# Fitting a minibinder to DNA polymerase V

The binder covers a largely hydrophobic surface of DNA polymerase V from Pseudescherichia, formed by a helix, strands and neighbouring loops. All structures and binding outcomes here are computer predictions, not measurements.

Target sequence, possibly a single domain: MAKYSDIGAAFAAAVKPDPKRGFIVTTADFLQQLETRHHHWSPEQANRWIARYQTYFRDYTPHEGDERCYFMIGMGRIM

Starting 66-residue minibinder: SSLKELAEKLAKKLSPEEITKALEKFLSNAKKDPDLKEFAIEMATEGYKNGKISKEQFEKFIKKLQ

This is the structural model for those sequences.
Amino acid sequence: MAKYSDIGAAFAAAVKPDPKRGFIVTTADFLQQLETRHHHWSPEQANRWIARYQTYFRDYTPHEGDERCYFMIGMGRIM
Amino acid sequence: SSLKELAEKLAKKLSPEEITKALEKFLSNAKKDPDLKEFAIEMATEGYKNGKISKEQFEKFIKKLQ
């Protein structure tokens, strides 16, 4: 499975706190971090990578399209 | 693992309040996933190393994970 890399670093840099969901990442923020590391991916490439390698993140986007939102599972929900 | 690296990076950019809140969310979740436990431990460790949580808070959190 994945070792440390620029891609993993970009993903970690894009993760941010969310009051309701704990930690989230968006396709747009991940792409931005990839760009700063000279990786020019399409939204489709970013979403495929997240789905394949970040198994603790789930897509919660309520619509179709390439701009997705993911949250880290296992943190639970605070009511 | 990639979760450990994520925890390290998040702990460095989060405020003390954000770290404490994240650790509390983990403890309120009844999951016993070893990888998520490692994530939480690393975040607490980095929070302590960076002066964002006290030694007492760190030890209390680690004990509750047992």

Each round changes the current lead, the best design so far, and is compared with it. Changes are always in the binder, and target residues are identified as such.

## The helices over the target's aromatic patch

Round 1. Leu10 rests on target Val15 and Phe23, Leu36 on target Tyr56 and Gly74, and Lys21 has no steady contact. Might a variant with Leu10Phe, Lys21Glu and Leu36Phe be expected to bind more poorly?

Result: Yes, far poorer binding is expected. No reliable bound structure emerges. The rings may crowd the interface, but no single change can be blamed.

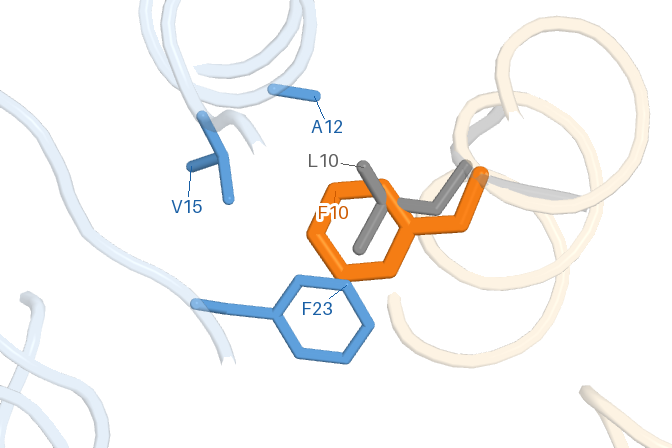
Leu10Phe laid onto the earlier pose near target Ala12, Val15 and Phe23, with the old side chain gray, the new orange and target residues blue. Only one of the repeated predictions is pictured each time, with dashes for its possible hydrogen bonds; the text follows the consensus of the predictions, so the two can differ.

Round 2. Glu18 only grazes target Pro17. How is predicted binding affected by Glu18Ala?

Result: It isn't, really, and the lead stays. Alanine makes no lasting contact, suggesting that the glutamate contributes little.

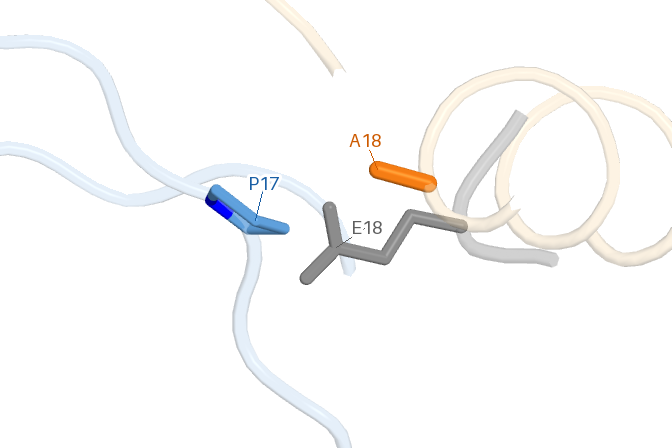
Glu18Ala beside target Pro17.

Round 3. Leu6, in helix 1, nestles against target Ala12, Val15 and Phe57. What does Leu6Trp do to predicted affinity?

Result: It lowers it sharply. The binder cannot be placed with confidence, probably because tryptophan is too large for this hollow.

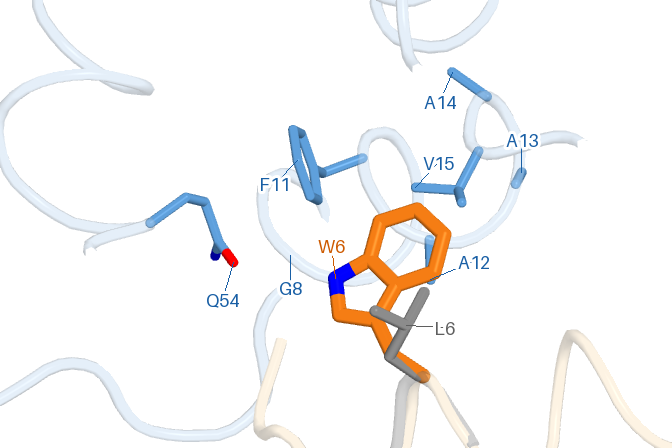
Leu6Trp laid onto the earlier pose near target Phe11, Ala12 and Val15.

Round 4. In helix 3, Phe39 and Met43 both touch target Phe23, and Phe39 also meets target Met72. Is modelled binding diminished with Phe39Val and Met43Trp?

Result: Yes, diminished, and the bound arrangement is uncertain. Shrinking one side chain while enlarging its neighbour may spoil their joint fit.

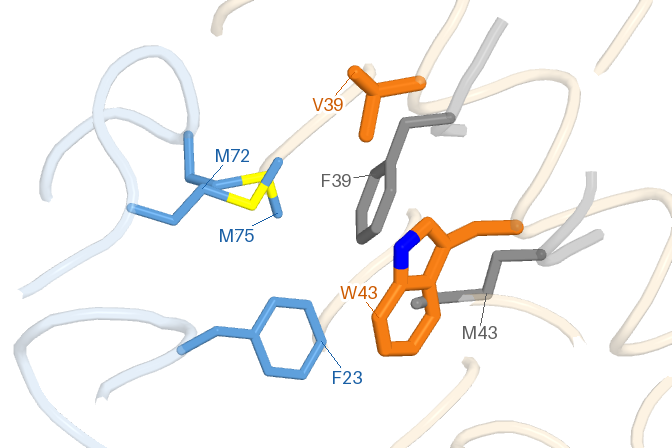
Phe39Val and Met43Trp laid onto the earlier pose near target Phe23, Met72 and Met75.

Round 5. Leu6 still sits against target Ala12, Val15 and Phe57. What consequence does Leu6Phe have for predicted binding?

Result: It becomes weaker. The ring keeps those partners and adds target Phe11 and Met72, while Leu14 leaves target Pro17. The extra bulk may shift the helix, so more contact need not mean a better fit.

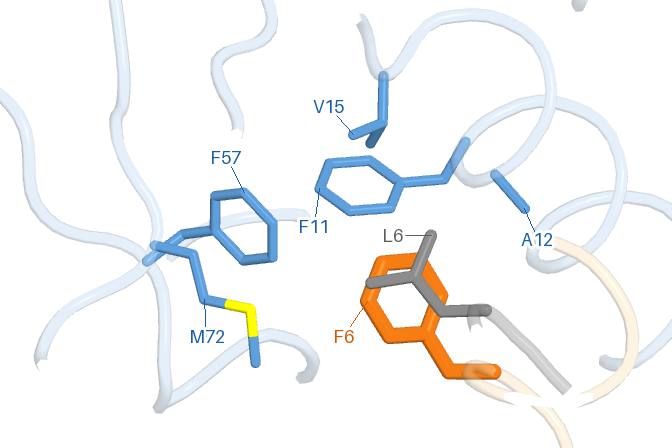
Leu6Phe among target Phe11, Ala12, Val15, Phe57 and Met72.

## The rim and the target's loops

Round 6. Lys13 hydrogen-bonds to the backbone of target Ala13 and Val15. Might Lys13Arg be expected to bind more poorly?

Result: No; it should bind better, and it becomes the current lead. Arginine bonds to the backbone of target Ala12 and Val15 and lies against target Ala13, while Glu18 settles on target Pro17. Its broad guanidinium group, with several hydrogen-bond donors, probably suits the exposed carbonyls where the target helix ends.

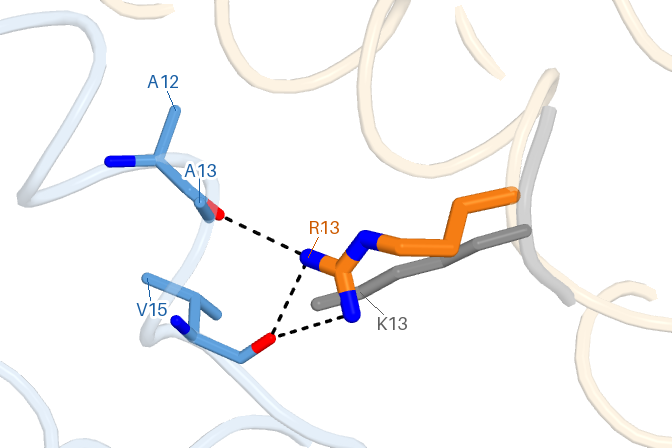
Lys13Arg with target Ala12, Ala13 and Val15.

Round 7. Lys4 has no steady contact, Lys9 touches target Ala12, and Lys25 bonds to the backbone of target Pro19 while brushing target Gly22 and Met75. What do Lys4Arg, Lys9Ala and Lys25Met do to predicted affinity?

Result: They raise it, and all three are kept. Arg4 stays clear of the target, Ala9 just reaches target Ala12, and Met25 rests on target Gly22 without the hydrogen bond. The contacts do not explain the gain.

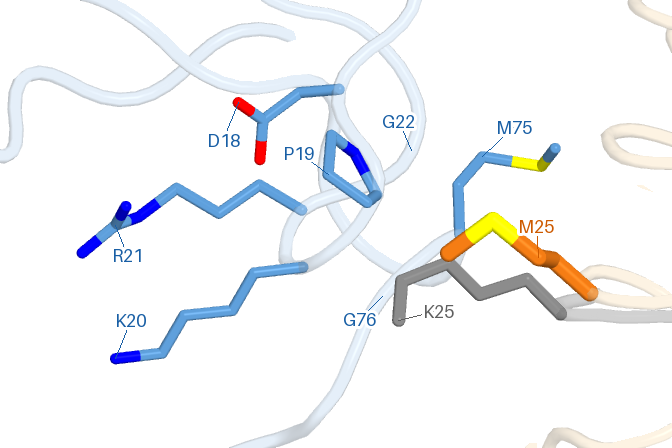
Lys25Met near target Pro19, Gly22 and Met75.

Round 8. Asn29 skims target Gly74, Met75 and Gly76, while Phe39 presses on target Phe23, Met72 and Met75. Is modelled binding diminished with Asn29Tyr and Phe39Trp?

Result: Yes, greatly. Tyr29 reaches target Ile73 and Arg77, but Trp39 loses target Met75, and Asp35 loses its hydrogen bond to target Tyr56. Either larger side chain could be disturbing the fit.

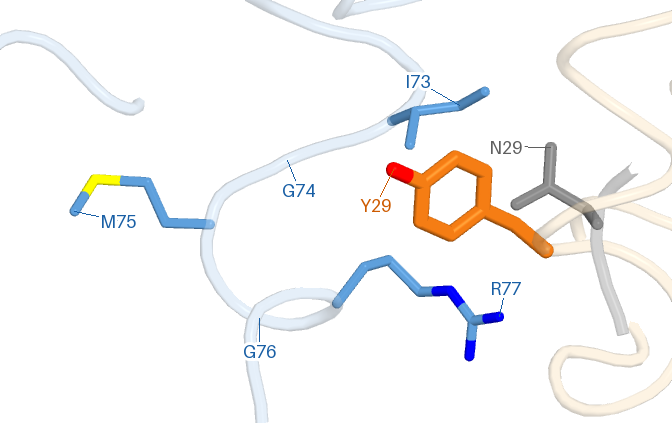
Asn29Tyr along the target loop from Ile73 to Arg77.

Round 9. Neither Lys12 nor Lys31 steadily touches the target. What consequence do Lys12Ala and Lys31Ser have for predicted binding?

Result: It becomes stronger, giving a new lead. Neither replacement makes steady contact, but Met25 gains target Arg77 and Asn29 gains target Gly74. The benefit may be indirect, through binder shape or reduced positive charge.

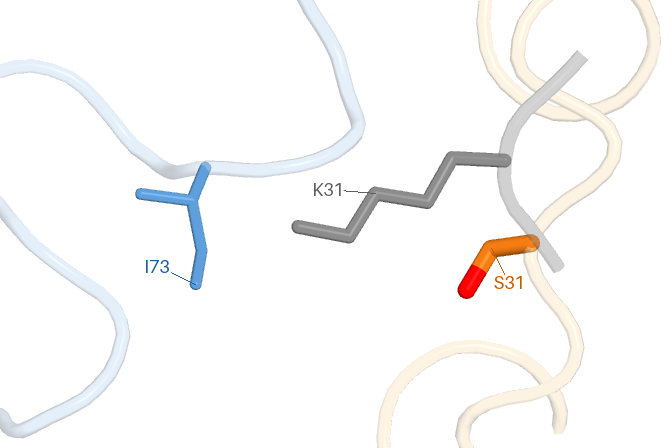
Lys31Ser near target Ile73.

## The hydrophobic centre and its surroundings

Round 10. Leu3 and Leu36 lean on target Tyr56, Leu10 covers target Val15 and Phe23, and Lys21 is free. Might a variant with Leu3Ile, Leu10Ile, Lys21Leu and Leu36Ala be expected to bind more poorly?

Result: Yes, poorer binding is expected. Both isoleucines keep their partners and Leu21 finds none. Ala36 trades target Tyr56 for Gly74 and Met75, and Asp33 loses its hydrogen bond to that tyrosine. Less support around the tyrosine is one possible cause.

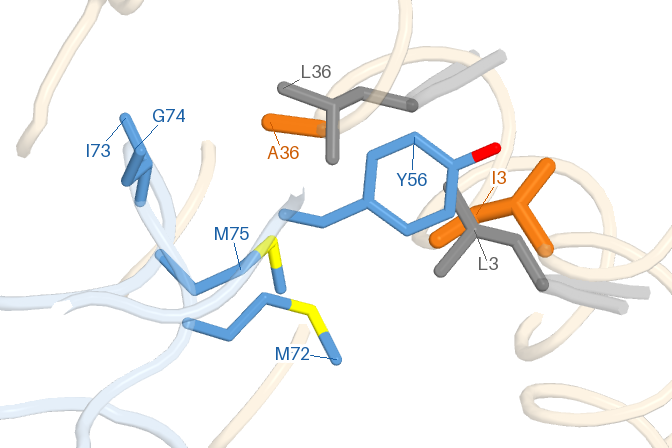
Leu36Ala and Leu3Ile near target Tyr56, Gly74 and Met75.

Round 11. In the current lead, Leu6 retains target Ala12, Val15 and Phe57. How is predicted binding affected by Leu6Phe in this setting?

Result: Very negatively. The ring again adds target Phe11 and Met72, and Met25 loses target Arg77. As before, the hollow appears better suited to leucine.

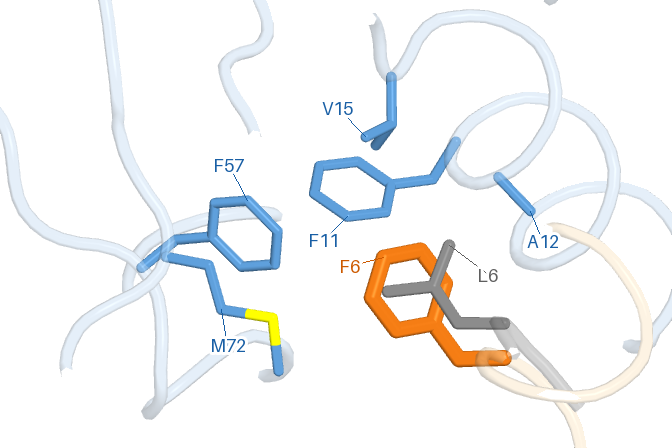
Leu6Phe with target Phe11, Ala12, Val15, Phe57 and Met72.

Round 12. Phe26, in helix 2, lies against target Met75. What does Phe26Tyr do to predicted affinity?

Result: Nothing meaningful, so the lead stays. Tyrosine keeps the same partner, and its hydroxyl seems tolerated without adding anything.

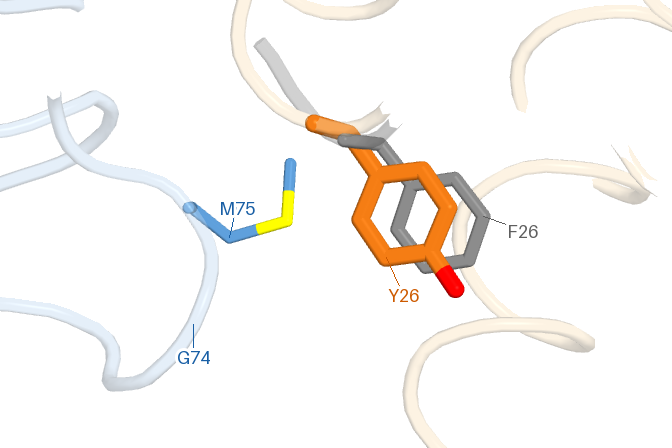
Phe26Tyr beside target Gly74 and Met75.

Round 13. Lys60, in helix 4, lies away from the target. Is modelled binding diminished with Lys60Arg?

Result: No, it is about the same, and the change is not kept. Arginine preserves the charge and is equally out of reach.

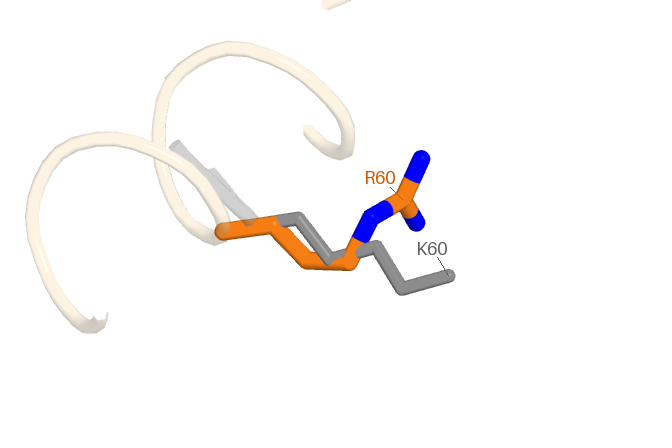
Lys60Arg, with no target residue close enough to draw.

## Helix 2 and the surrounding contacts

Round 14. Binder Ala9 grazes target Ala12, and binder Ala12 is free. Met25 spans target Gly22 and Met75 to Arg77, while Phe39 covers target Phe23, Met72 and Met75. What consequence do Ala9Thr, Ala12Lys, Met25Asp and Phe39Val have for predicted binding?

Result: It becomes much weaker. Thr9 rests on target Ala12 and Lys12 stays free, but Asp25 scarcely reaches target Met75 and Gly76, and Val39 keeps only target Met72. Lost hydrophobic coverage is a likely contributor.

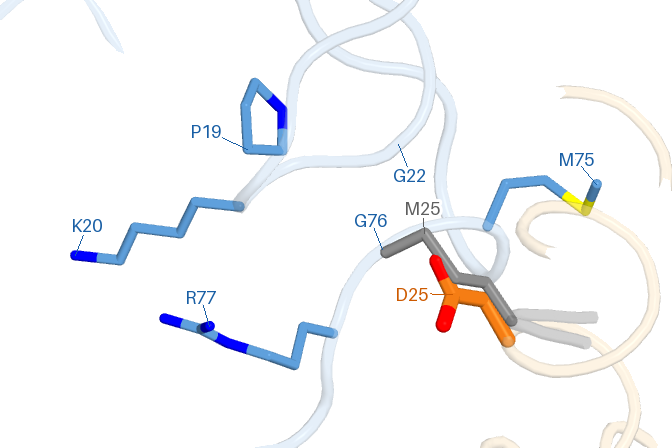
Met25Asp near target Gly22, Met75, Gly76 and Arg77.

Round 15. Ala22 touches target Phe23, Met25 spans target Gly22 and Met75 to Arg77, Phe26 meets target Met75, and loop residue Ala30 is free. Might a variant with Ala22Ser, Met25Leu, Phe26Tyr and Ala30Pro be expected to bind more poorly?

Result: No; it should bind better, and all four are carried forward. Ser22 and Tyr26 keep their partners, Leu25 bridges target Pro19, Gly76 and Arg77, and Pro30 stays free. Leucine may fit well between the target loops, and proline may stiffen the binder's loop, but neither effect is isolated. Phe26Tyr alone was neutral.

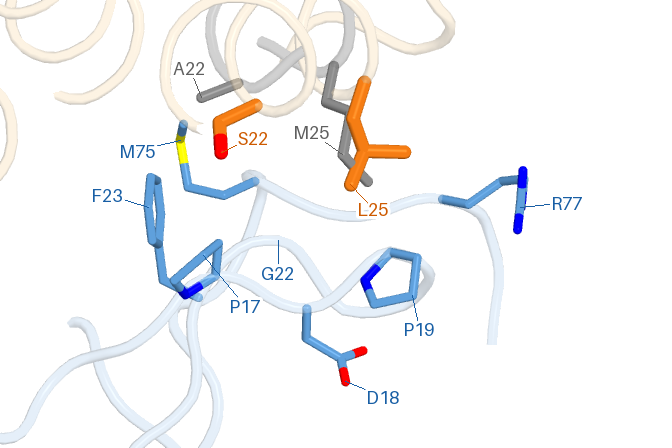
Met25Leu and Ala22Ser near target Pro19, Phe23 and Arg77.

Round 16. Glu8, Glu38 and Lys60 all lack steady target contacts. How is predicted binding affected by Glu8Ile, Glu38Asn and Lys60Arg?

Result: Hardly at all, and the lead stays. None of the replacements engages the target, which probably explains the indifference.

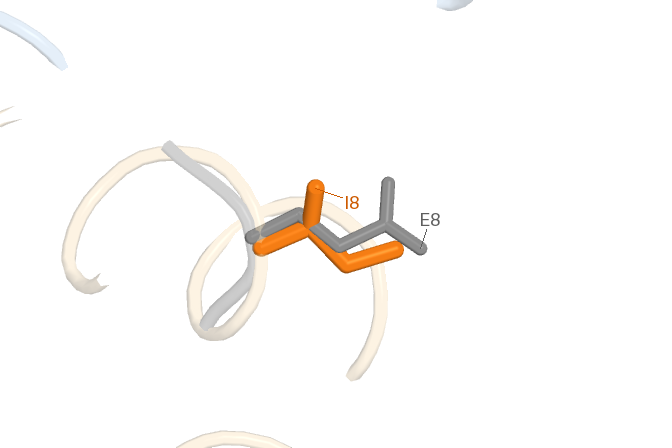
Glu8Ile, with no target residue close enough to draw.

Round 17. Leu25 sits against target Pro19, Gly76 and Arg77. What does Leu25Phe do to predicted affinity?

Result: It lowers it. The ring spreads over target Lys20 to Gly22 and Met75 to Arg77 but leaves target Pro19. A rigid aromatic group may fit between these loops less comfortably than leucine.

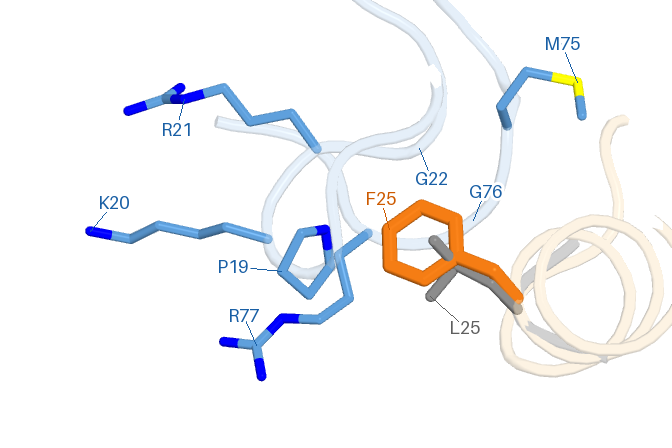
Leu25Phe between target Pro19 to Gly22 and Met75 to Arg77.

Round 18. Tyr26 touches target Met75, Met43 touches target Phe23, and binder Lys21 and Glu56 are free. Is modelled binding diminished with Lys21Gln, Tyr26Met, Met43Leu and Glu56Lys?

Result: Yes, diminished. Met26 and Leu43 keep their partners, Gln21 grazes target Pro19, and Lys56 stays free. Leu25 loses target Pro19 and Arg77, and Leu6 loses target Met72, hinting at a shift that no one change accounts for.

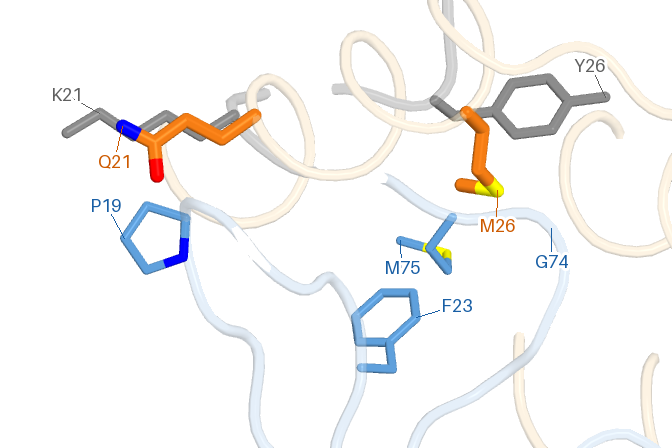
Tyr26Met and Lys21Gln near target Pro19, Phe23 and Met75.

Round 19. Leu10 covers target Val15 and Phe23, Leu36 target Tyr56 and Gly74, and Phe39 target Phe23, Met72 and Met75. What consequence do Leu10Val, Leu36Ser and Phe39Trp have for predicted binding?

Result: It becomes far weaker. Val10 and Trp39 keep their partners, but Ser36 trades target Tyr56 for Met75, and Leu25 loses target Pro19 and Arg77. Resizing three central side chains probably upsets their shared fit.

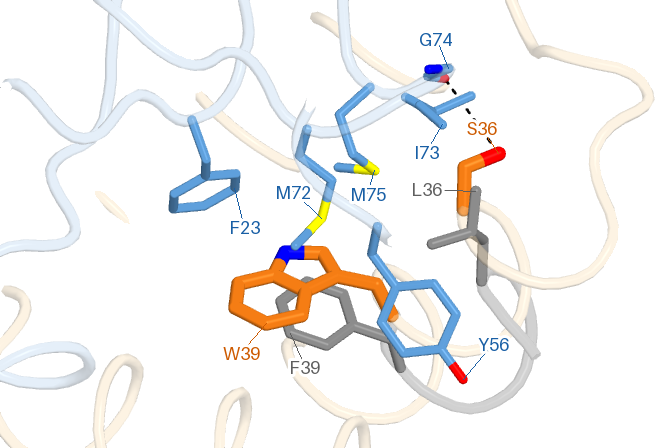
Leu36Ser and Phe39Trp near target Phe23, Tyr56, Met72 and Met75.

## What this target wants

The best design comes from round 15. It has a confidently modelled interface and is predicted to bind far better than the start.

Final sequence: SSLRELAEALAARLSPEEITKSLELYLSNPSKDPDLKEFAIEMATEGYKNGKISKEQFEKFIKKLQ

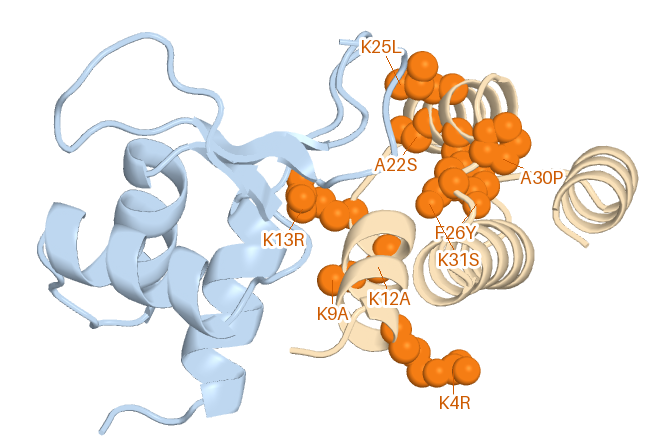
The whole final complex, with the target pale blue, the binder pale orange and side chains that differ from the start as orange spheres.

The predictions favor closely fitted hydrophobic side chains at the centre: Leu6 against target Ala12, Phe57 and Met72, with Leu10, Phe39 and Met43 around target Phe23. Leu3 and Leu36 flank target Tyr56, which Asp35 hydrogen-bonds. Every variant altering positions 10, 36, 39 or 43 fares worse, though always with other changes present.

At the rim, they favor arginine at 13 for the target backbone, a medium-sized aliphatic residue such as leucine at 25, and phenylalanine or tyrosine at 26 against target Met75. They argue against aromatic rings at 6, phenylalanine at 25 and, less certainly, small residues at 36 or 39. Additional contacts are no guarantee of stronger predicted binding when they come with extra bulk.